A binder at this site has to cover helices on which charged side chains lie among nonpolar and aromatic ones. It must pack against the oily patches without burying polar groups that have no partner. The target is an arthropod serine/threonine-protein phosphatase 5, possibly only part of it, and the binder is a nanobody.

Target sequence: MSTSTTAPAPAKPAPVEVSTEVKEKAEKLKAEANEHFKNQAYDKAIDLYTAAIEINPNPIYYANRSFAYFKIESIGYALNDASKAIELDRTYTKAYYRRAAAYMSLGKFKLALRDYEAVYKVKPNDVDAKTKYTECNKIVKRLAFEKAISVDSKSVAESINFDSMSIEDEYSGPSLENDKVTLKFMLDLMETYKAQGKLHRKYAYKILMDIKALFMTQDSLIHISVEDEAKFTVRRHSRSILRSDEHIQTERTTLD

Starting nanobody: EVQLVESGGGLVQPGGSLRLSCAASGFSLNDPIPIHWVRRAPGKGEELVARIYAKVDSTYYADSVKGRFTISADISKNTAYLQMNSLRVEDTAVYYCARRGPGGPGPSGLRGLAHWGQGTLVTVSS

Computed backbone of the complex, before any changes:
Amino acid sequence: MSTSTTAPAPAKPAPVEVSTEVKEKAEKLKAEANEHFKNQAYDKAIDLYTAAIEINPNPIYYANRSFAYFKIESIGYALNDASKAIELDRTYTKAYYRRAAAYMSLGKFKLALRDYEAVYKVKPNDVDAKTKYTECNKIVKRLAFEKAISVDSKSVAESINFDSMSIEDEYSGPSLENDKVTLKFMLDLMETYKAQGKLHRKYAYKILMDIKALFMTQDSLIHISVEDEAKFTVRRHSRSILRSDEHIQTERTTLD
Amino acid sequence: EVQLVESGGGLVQPGGSLRLSCAASGFSLNDPIPIHWVRRAPGKGEELVARIYAKVDSTYYADSVKGRFTISADISKNTAYLQMNSLRVEDTAVYYCARRGPGGPGPSGLRGLAHWGQGTLVTVSS
Repeated sequence: MSTSTTAPAPAKPAPVEVSTEVKEKAEKLKAEANEHFKNQAYDKAIDLYTAAIEINPNPIYYANRSFAYFKIESIGYALNDASKAIELDRTYTKAYYRRAAAYMSLGKFKLALRDYEAVYKVKPNDVDAKTKYTECNKIVKRLAFEKAISVDSKSVAESINFDSMSIEDEYSGPSLENDKVTLKFMLDLMETYKAQGKLHRKYAYKILMDIKALFMTQDSLIHISVEDEAKFTVRRHSRSILRSDEHIQTERTTLD
Repeated sequence: EVQLVESGGGLVQPGGSLRLSCAASGFSLNDPIPIHWVRRAPGKGEELVARIYAKVDSTYYADSVKGRFTISADISKNTAYLQMNSLRVEDTAVYYCARRGPGGPGPSGLRGLAHWGQGTLVTVSS
């Protein structure tokens, strides 16, 4: 796209014409980088793609470097390079595939879905593209459903007037103090159950609503991992998705 | 071990010239990883001054030094140079030679610079 072969583009500093000799040198660097990539020497591949980009910015070089960054789990750099490849050539389908994989690893599933959809529309007979689109779409639909359930459940909970619910005089189980579920209340409930007593429906609803509220403050990303190391846990979830995407992309390994 | 050793700093009057050297060992300047000159002026953070990508004969200069400074490399001596002409008081700083680690971010910016020399002081004063 940045070549001088097209009709006049919007006003910018005049683009530097890249000589045929420089283009050939960049292609040689890309070829050398591709060989290192195939040998799993990703750091060397990245360095050589970077050298090629330095002298001849090219969407293919960016997309290939994006894939190499993806392999070493530098997902932010992988995303930036895939985005740059798209900026240089909005029709380069493989770049959208690369960006979608990076978005998946970052947990940005709606953005990944848009990019996978773009690939699928251009290559509807590509089984891998269809599979990636379908898997991503299931995730997006599940998250949307969980959000809708949260709204509906809160509306039901709000329609229950907890203050108007009465406790019958014969109820002998534990009671909430200040409408709080406390450790003491839970211990008293355990003793009640040991004696085969029952929990009042009012208090059961309160416990359920409090548990639901706690779960609703957690994103779907967290449901995959433990809260206490959120940044570390996001990285592990990303690696799991990354390895699945990496394996599939490796099987489609033709670097351009 | 990757090592970078700067030399050539000193005291010079405004308008004068100095040439800094960065002797590299443990890697080749012909590797596809650029060498950076970074400076730290008193009371200021680090500023990228110049970068050379010797393998592809490509250079970058900060706007503050364009036309006055020239970065070069001699692959046979494995040494990078920074020729500083028309020096100004504002160029007073400790100058470092630095290189990023393999597979790091692209050549722009200071992120990923993993190997640094000890620095050489340049003082521009009348």

Numbering runs sequentially along each chain and follows no antibody scheme. All structures and binding effects here come from computer modelling, not from measurement. Each design makes replacements in the parent, the best nanobody so far.

## Serine in CDR1

What does P32S do? Computed binding goes down sharply. The parent's Pro32 rests against target Asp47 and Leu48, whereas the serine design cannot be placed reliably. Proline may supply both a nonpolar surface and a stiff backbone that serine lacks.

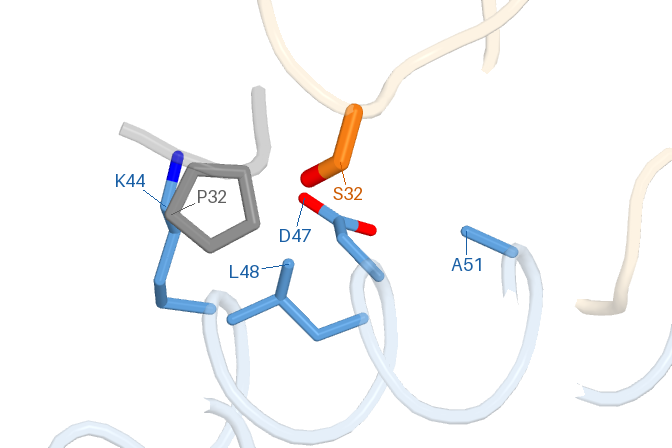
P32S, with the old side chain gray, the new one orange, and target Lys44, Asp47, Leu48 and Ala51 blue. The close-ups each come from a single predicted structure, whose polar contacts are dashed; the text counts only contacts that most of the models share.

## Arginine and leucine

How does P32R+Y53L fare? By the model, it is far less likely to bind. Besides Pro32, it removes CDR2's Tyr53, which lies against target Thr50, Ala51 and Glu54 and hydrogen-bonds to the Ala51 backbone. No dependable pose emerges, and neither replacement can be blamed alone.

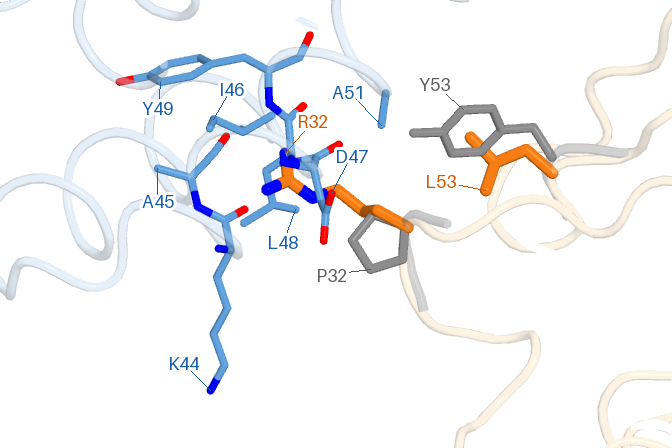
P32R+Y53L laid onto the parent's pose, near target Asp47, Leu48 and Ala51.

## Neighbors in CDR3

What follows from G106S+P107F? Computed binding goes up, and this design becomes the parent. Binder Pro107 only grazes target Thr50 and Glu54, but Phe107 packs against target Tyr77. Ser106, like the glycine, makes little contact. The aromatic packing plausibly helps, though the replacements are not tested separately.

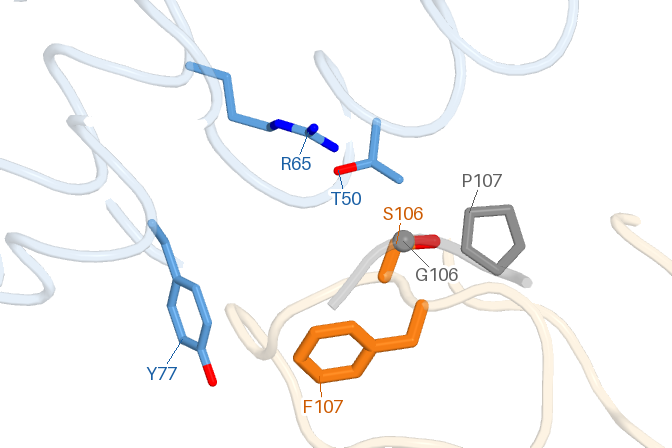
G106S+P107F near target Thr50, Arg65 and Tyr77, with the old binder overlaid on the new pose.

## Glutamate and asparagine

Does P32E+Y53N help or hurt? Computed binding falls steeply. The parent's proline and tyrosine cover target Asp47, Leu48, Ala51 and Glu54, while the new pair yields no trustworthy arrangement. A glutamate might be repelled by Asp47, but without a pose that is conjecture.

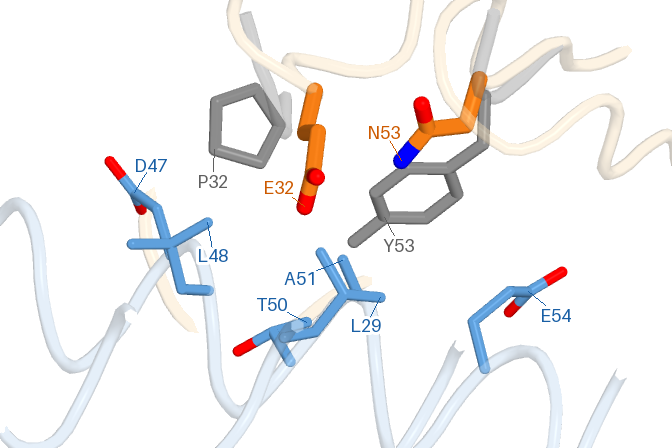
P32E+Y53N on the parent's pose, beside target Asp47, Leu48, Ala51 and Glu54.

## Alanine in CDR3

What happens with R100A? The model finds it less likely to bind. Binder Arg100 forms a salt bridge with target Asp47, and the short, neutral alanine makes no lasting contact. Losing that charge pair probably explains the cost in this parent.

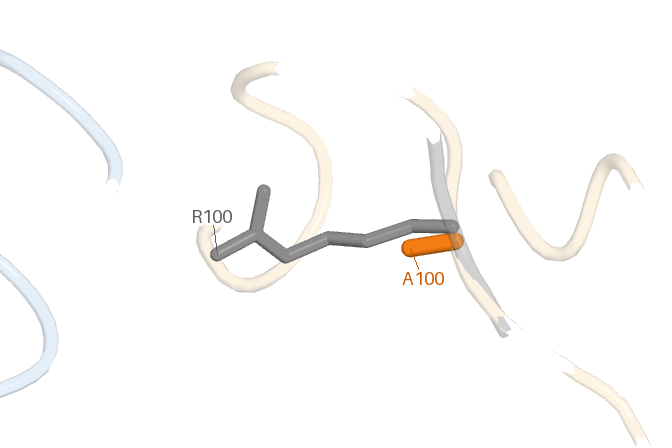
R100A, with the old binder overlaid on the new pose and no target residue close enough to draw.

## Asparagine in CDR2

Which way does K55N move the prediction? Computed binding goes down. The binder's long Lys55 packs against target Leu29, which asparagine scarcely reaches, suggesting that lysine's hydrocarbon stretch matters.

Nearby contacts also rearrange. Binder Arg51 and Ser58 lose their bonds to target Glu54, and binder Val56 trades target Ile55 for Leu29. New hydrogen bonds from binder Tyr53 and Asp57, to target Glu54 and Lys25 respectively, apparently do not compensate.

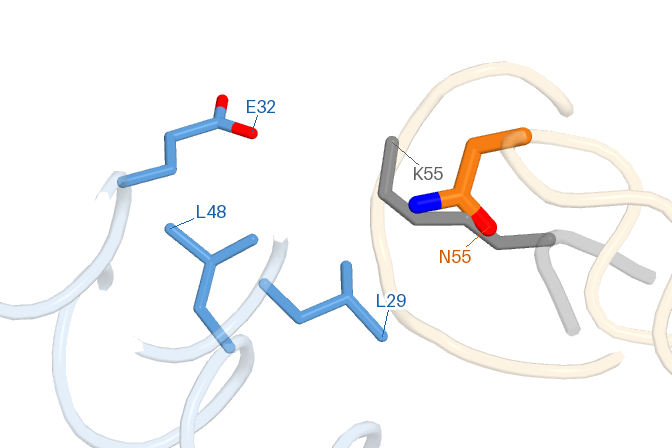
K55N beside target Leu29, Glu32 and Leu48.

## Tryptophan in CDR3

What is the effect of G103W? The design is much less likely to bind, by the model. Binder Gly103 hydrogen-bonds through its backbone to target Asp47; with tryptophan, no convincing complex forms. So close an approach may leave no room for a bulky ring.

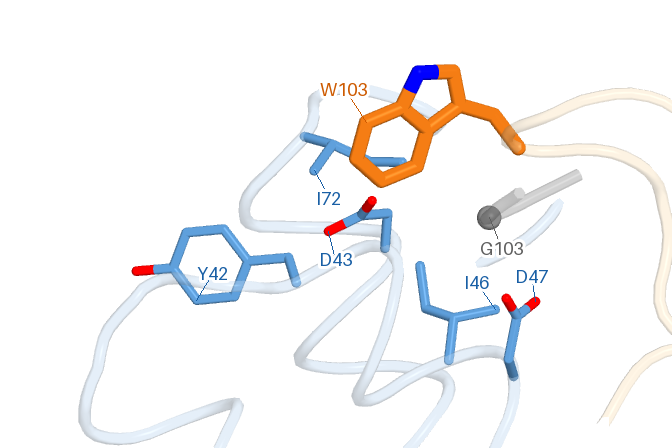
G103W among target Tyr42, Asp43, Ile46, Asp47 and Ile72.

## Arginine in CDR2

How does Y53R compare with the parent? Computed binding drops a long way. Arginine keeps tyrosine's packing against target Ala51 and Glu54 and adds a salt bridge to Glu54, while binder Gly104 gains a backbone hydrogen bond to target Tyr69. These seemingly favorable contacts do not explain the loss.

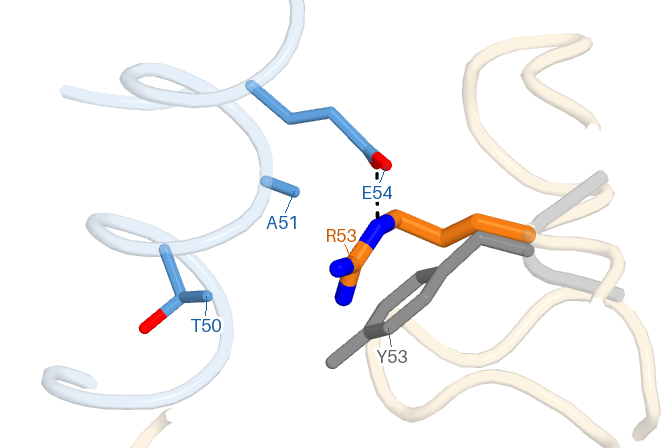
Y53R beside target Thr50, Ala51 and Glu54.

## CDR1 and CDR3 together

What comes of I33N+P105V? Binding becomes far less likely in the model. In the parent, Ile33 leans on target Asp47 and Pro105 on target Tyr77. The new design has no reliable placement, and lost packing or altered loop shape at either position could be responsible.

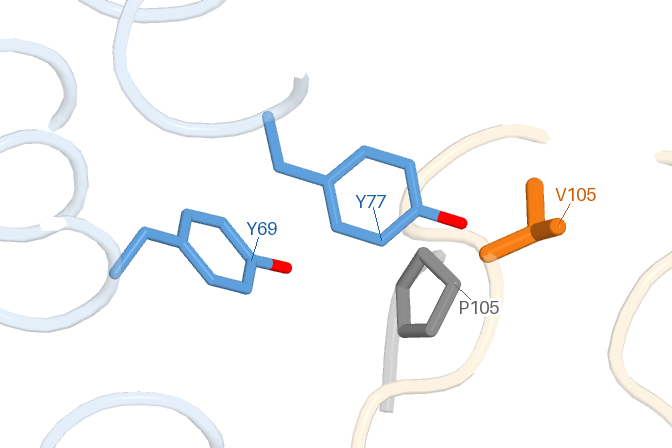
P105V laid onto the parent's pose, near target Tyr69 and Tyr77.

## Valine in CDR2

Where does S58V lead? Computed binding goes up strongly, making this the parent. Binder Ser58 touches and hydrogen-bonds to target Glu54, whereas valine packs against target Ile55, a natural nonpolar match.

The pose shifts too. Binder Tyr53 gains a hydrogen bond to Glu54 and packing against Ile55, and binder Val56 leaves Ile55 and bonds through its backbone to target Lys25. The salt bridges from binder Arg51 to Glu54 and Arg100 to target Asp47 disappear. The gain may therefore reflect the whole reseating.

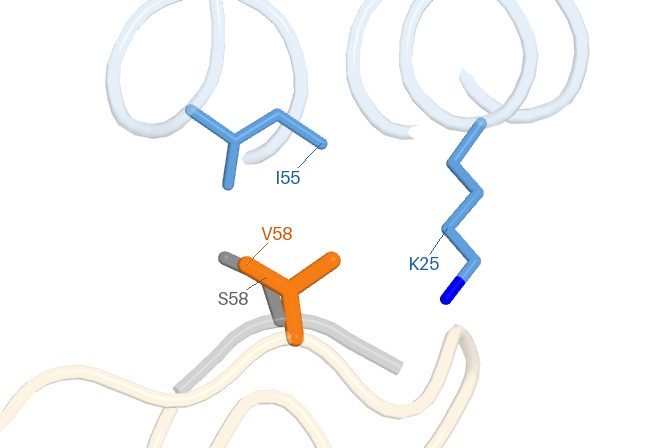
S58V near target Lys25 and Ile55, with the old binder overlaid on the new pose.

## Alanine and isoleucine

What does R100A+L110I do in CDR3? It is more likely to bind, by the model, and is carried forward. Binder Arg100 now pairs with target Glu54, a salt bridge that alanine gives up. Position 110 has no steady contact before or after.

Elsewhere, backbone hydrogen bonds appear from binder Gly104 to target Thr50 and Tyr69, and from binder Pro105 to target Arg65, so the loop may settle better. Since R100A alone hurts the earlier parent, the difference could lie in the new pose, L110I or both.

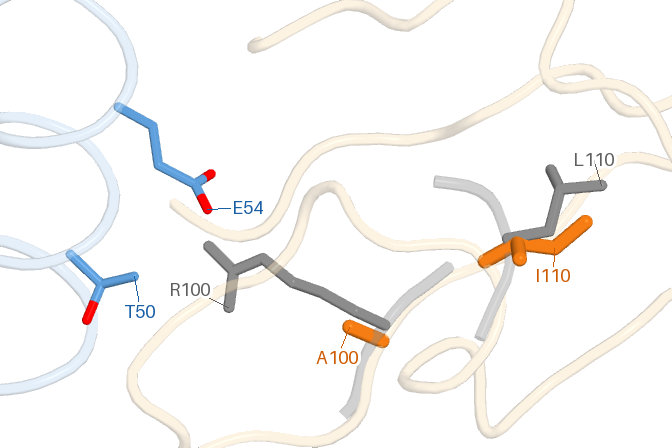
R100A+L110I with target Thr50 and Glu54.

## Methionine and glycine

How does CDR3 respond to G104M+S106G? Computed binding stays about level, and the parent is kept. Met104 retains glycine's backbone bond to target Thr50 but not to Tyr69, and Gly106 loses serine's bond to target Glu54. Binder Ile33 gains packing against target Asp47, while binder Asp31 brings a like charge near it. These changes may roughly cancel.

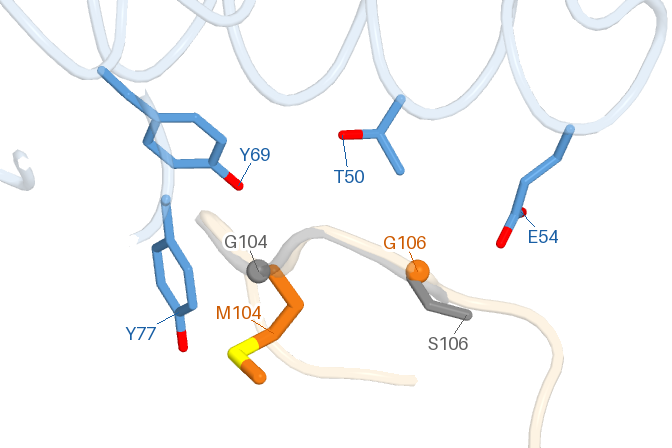
G104M+S106G near target Thr50, Glu54, Tyr69 and Tyr77.

## Glycine in CDR3

And S108G? It is about as likely to bind, by the model, so the parent stays. Binder Ser108 hydrogen-bonds to target Glu54 through backbone and side chain, while glycine only brushes it. Binder Tyr60 also leaves target Ile55. New packing, of binder Ile33 against target Asp47 and binder Phe107 against Glu54, may offset these losses.

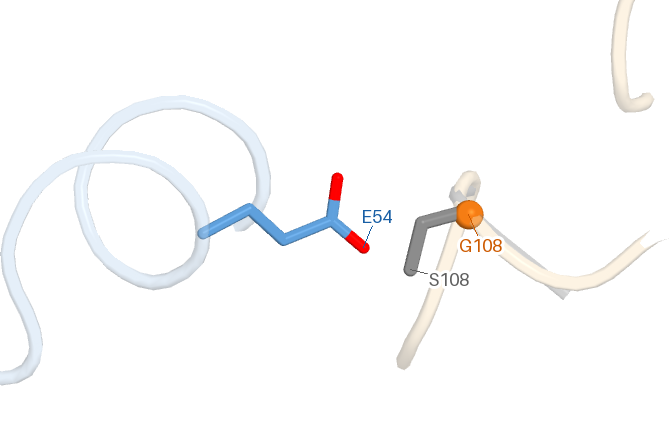
S108G beside target Glu54.

## Valine and aspartate

What results from Y53V+S106D? Computed binding goes down. Binder Tyr53 covers target Ala51, Glu54 and Ile55 and hydrogen-bonds to Glu54, but valine just grazes Ile55. Asp106 exchanges serine's hydrogen bond to Glu54 for a like charge beside it. Either change could account for the decline.

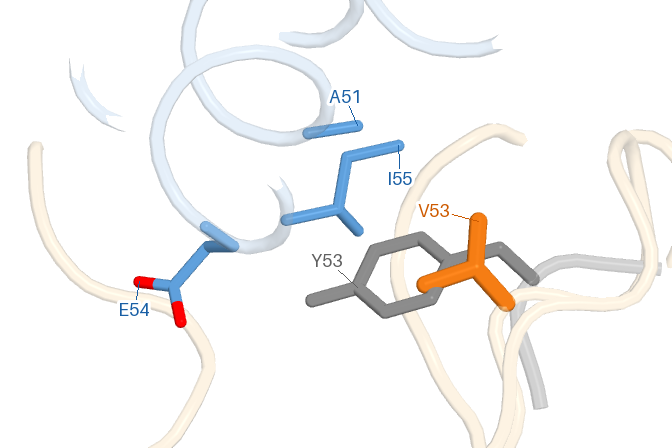
Y53V beside target Ala51, Glu54 and Ile55.

## What the predictions favor

The best design overall is S58V+R100A+G106S+P107F+L110I. It has a confidently modelled interface and is predicted to be far more likely to bind than the start.

Final nanobody: EVQLVESGGGLVQPGGSLRLSCAASGFSLNDPIPIHWVRRAPGKGEELVARIYAKVDVTYYADSVKGRFTISADISKNTAYLQMNSLRVEDTAVYYCARAGPGGPSFSGIRGLAHWGQGTLVTVSS

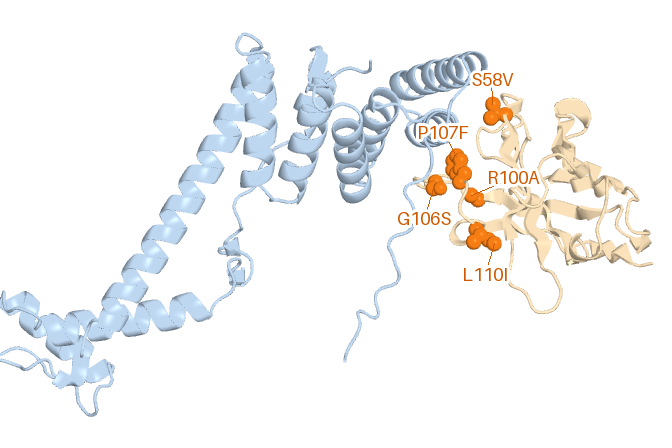
The final complex, with the target pale blue, the binder pale orange and side chains that differ from the start as orange spheres.

The predictions favor packing from CDR1 and CDR2: proline at 32 against target Asp47 and Leu48, tyrosine at 53 across target Ala51, Glu54 and Ile55, and a small nonpolar valine at 58 against Ile55. At 55 they favor the long lysine, which in the final complex lies along target Leu29 and Leu48 and pairs with target Glu32.

CDR3 contributes backbone hydrogen bonds from Gly103, Gly104 and Pro105 to target Asp47, Thr50, Arg65 and Tyr69. Its aromatic Phe107 ends up against Asp47 and Thr50. Its serines at 106 and 108 bond to target Glu54, though designs lacking either hold level.

The predictions argue against bulk at binder position 103, shortening Lys55 to asparagine and, more tentatively, placing acids near target Asp47 or Glu54. Every design that replaces binder Pro32 or Tyr53 fares worse. Overall, close packing and backbone hydrogen bonds appear to serve this target more dependably than added salt bridges.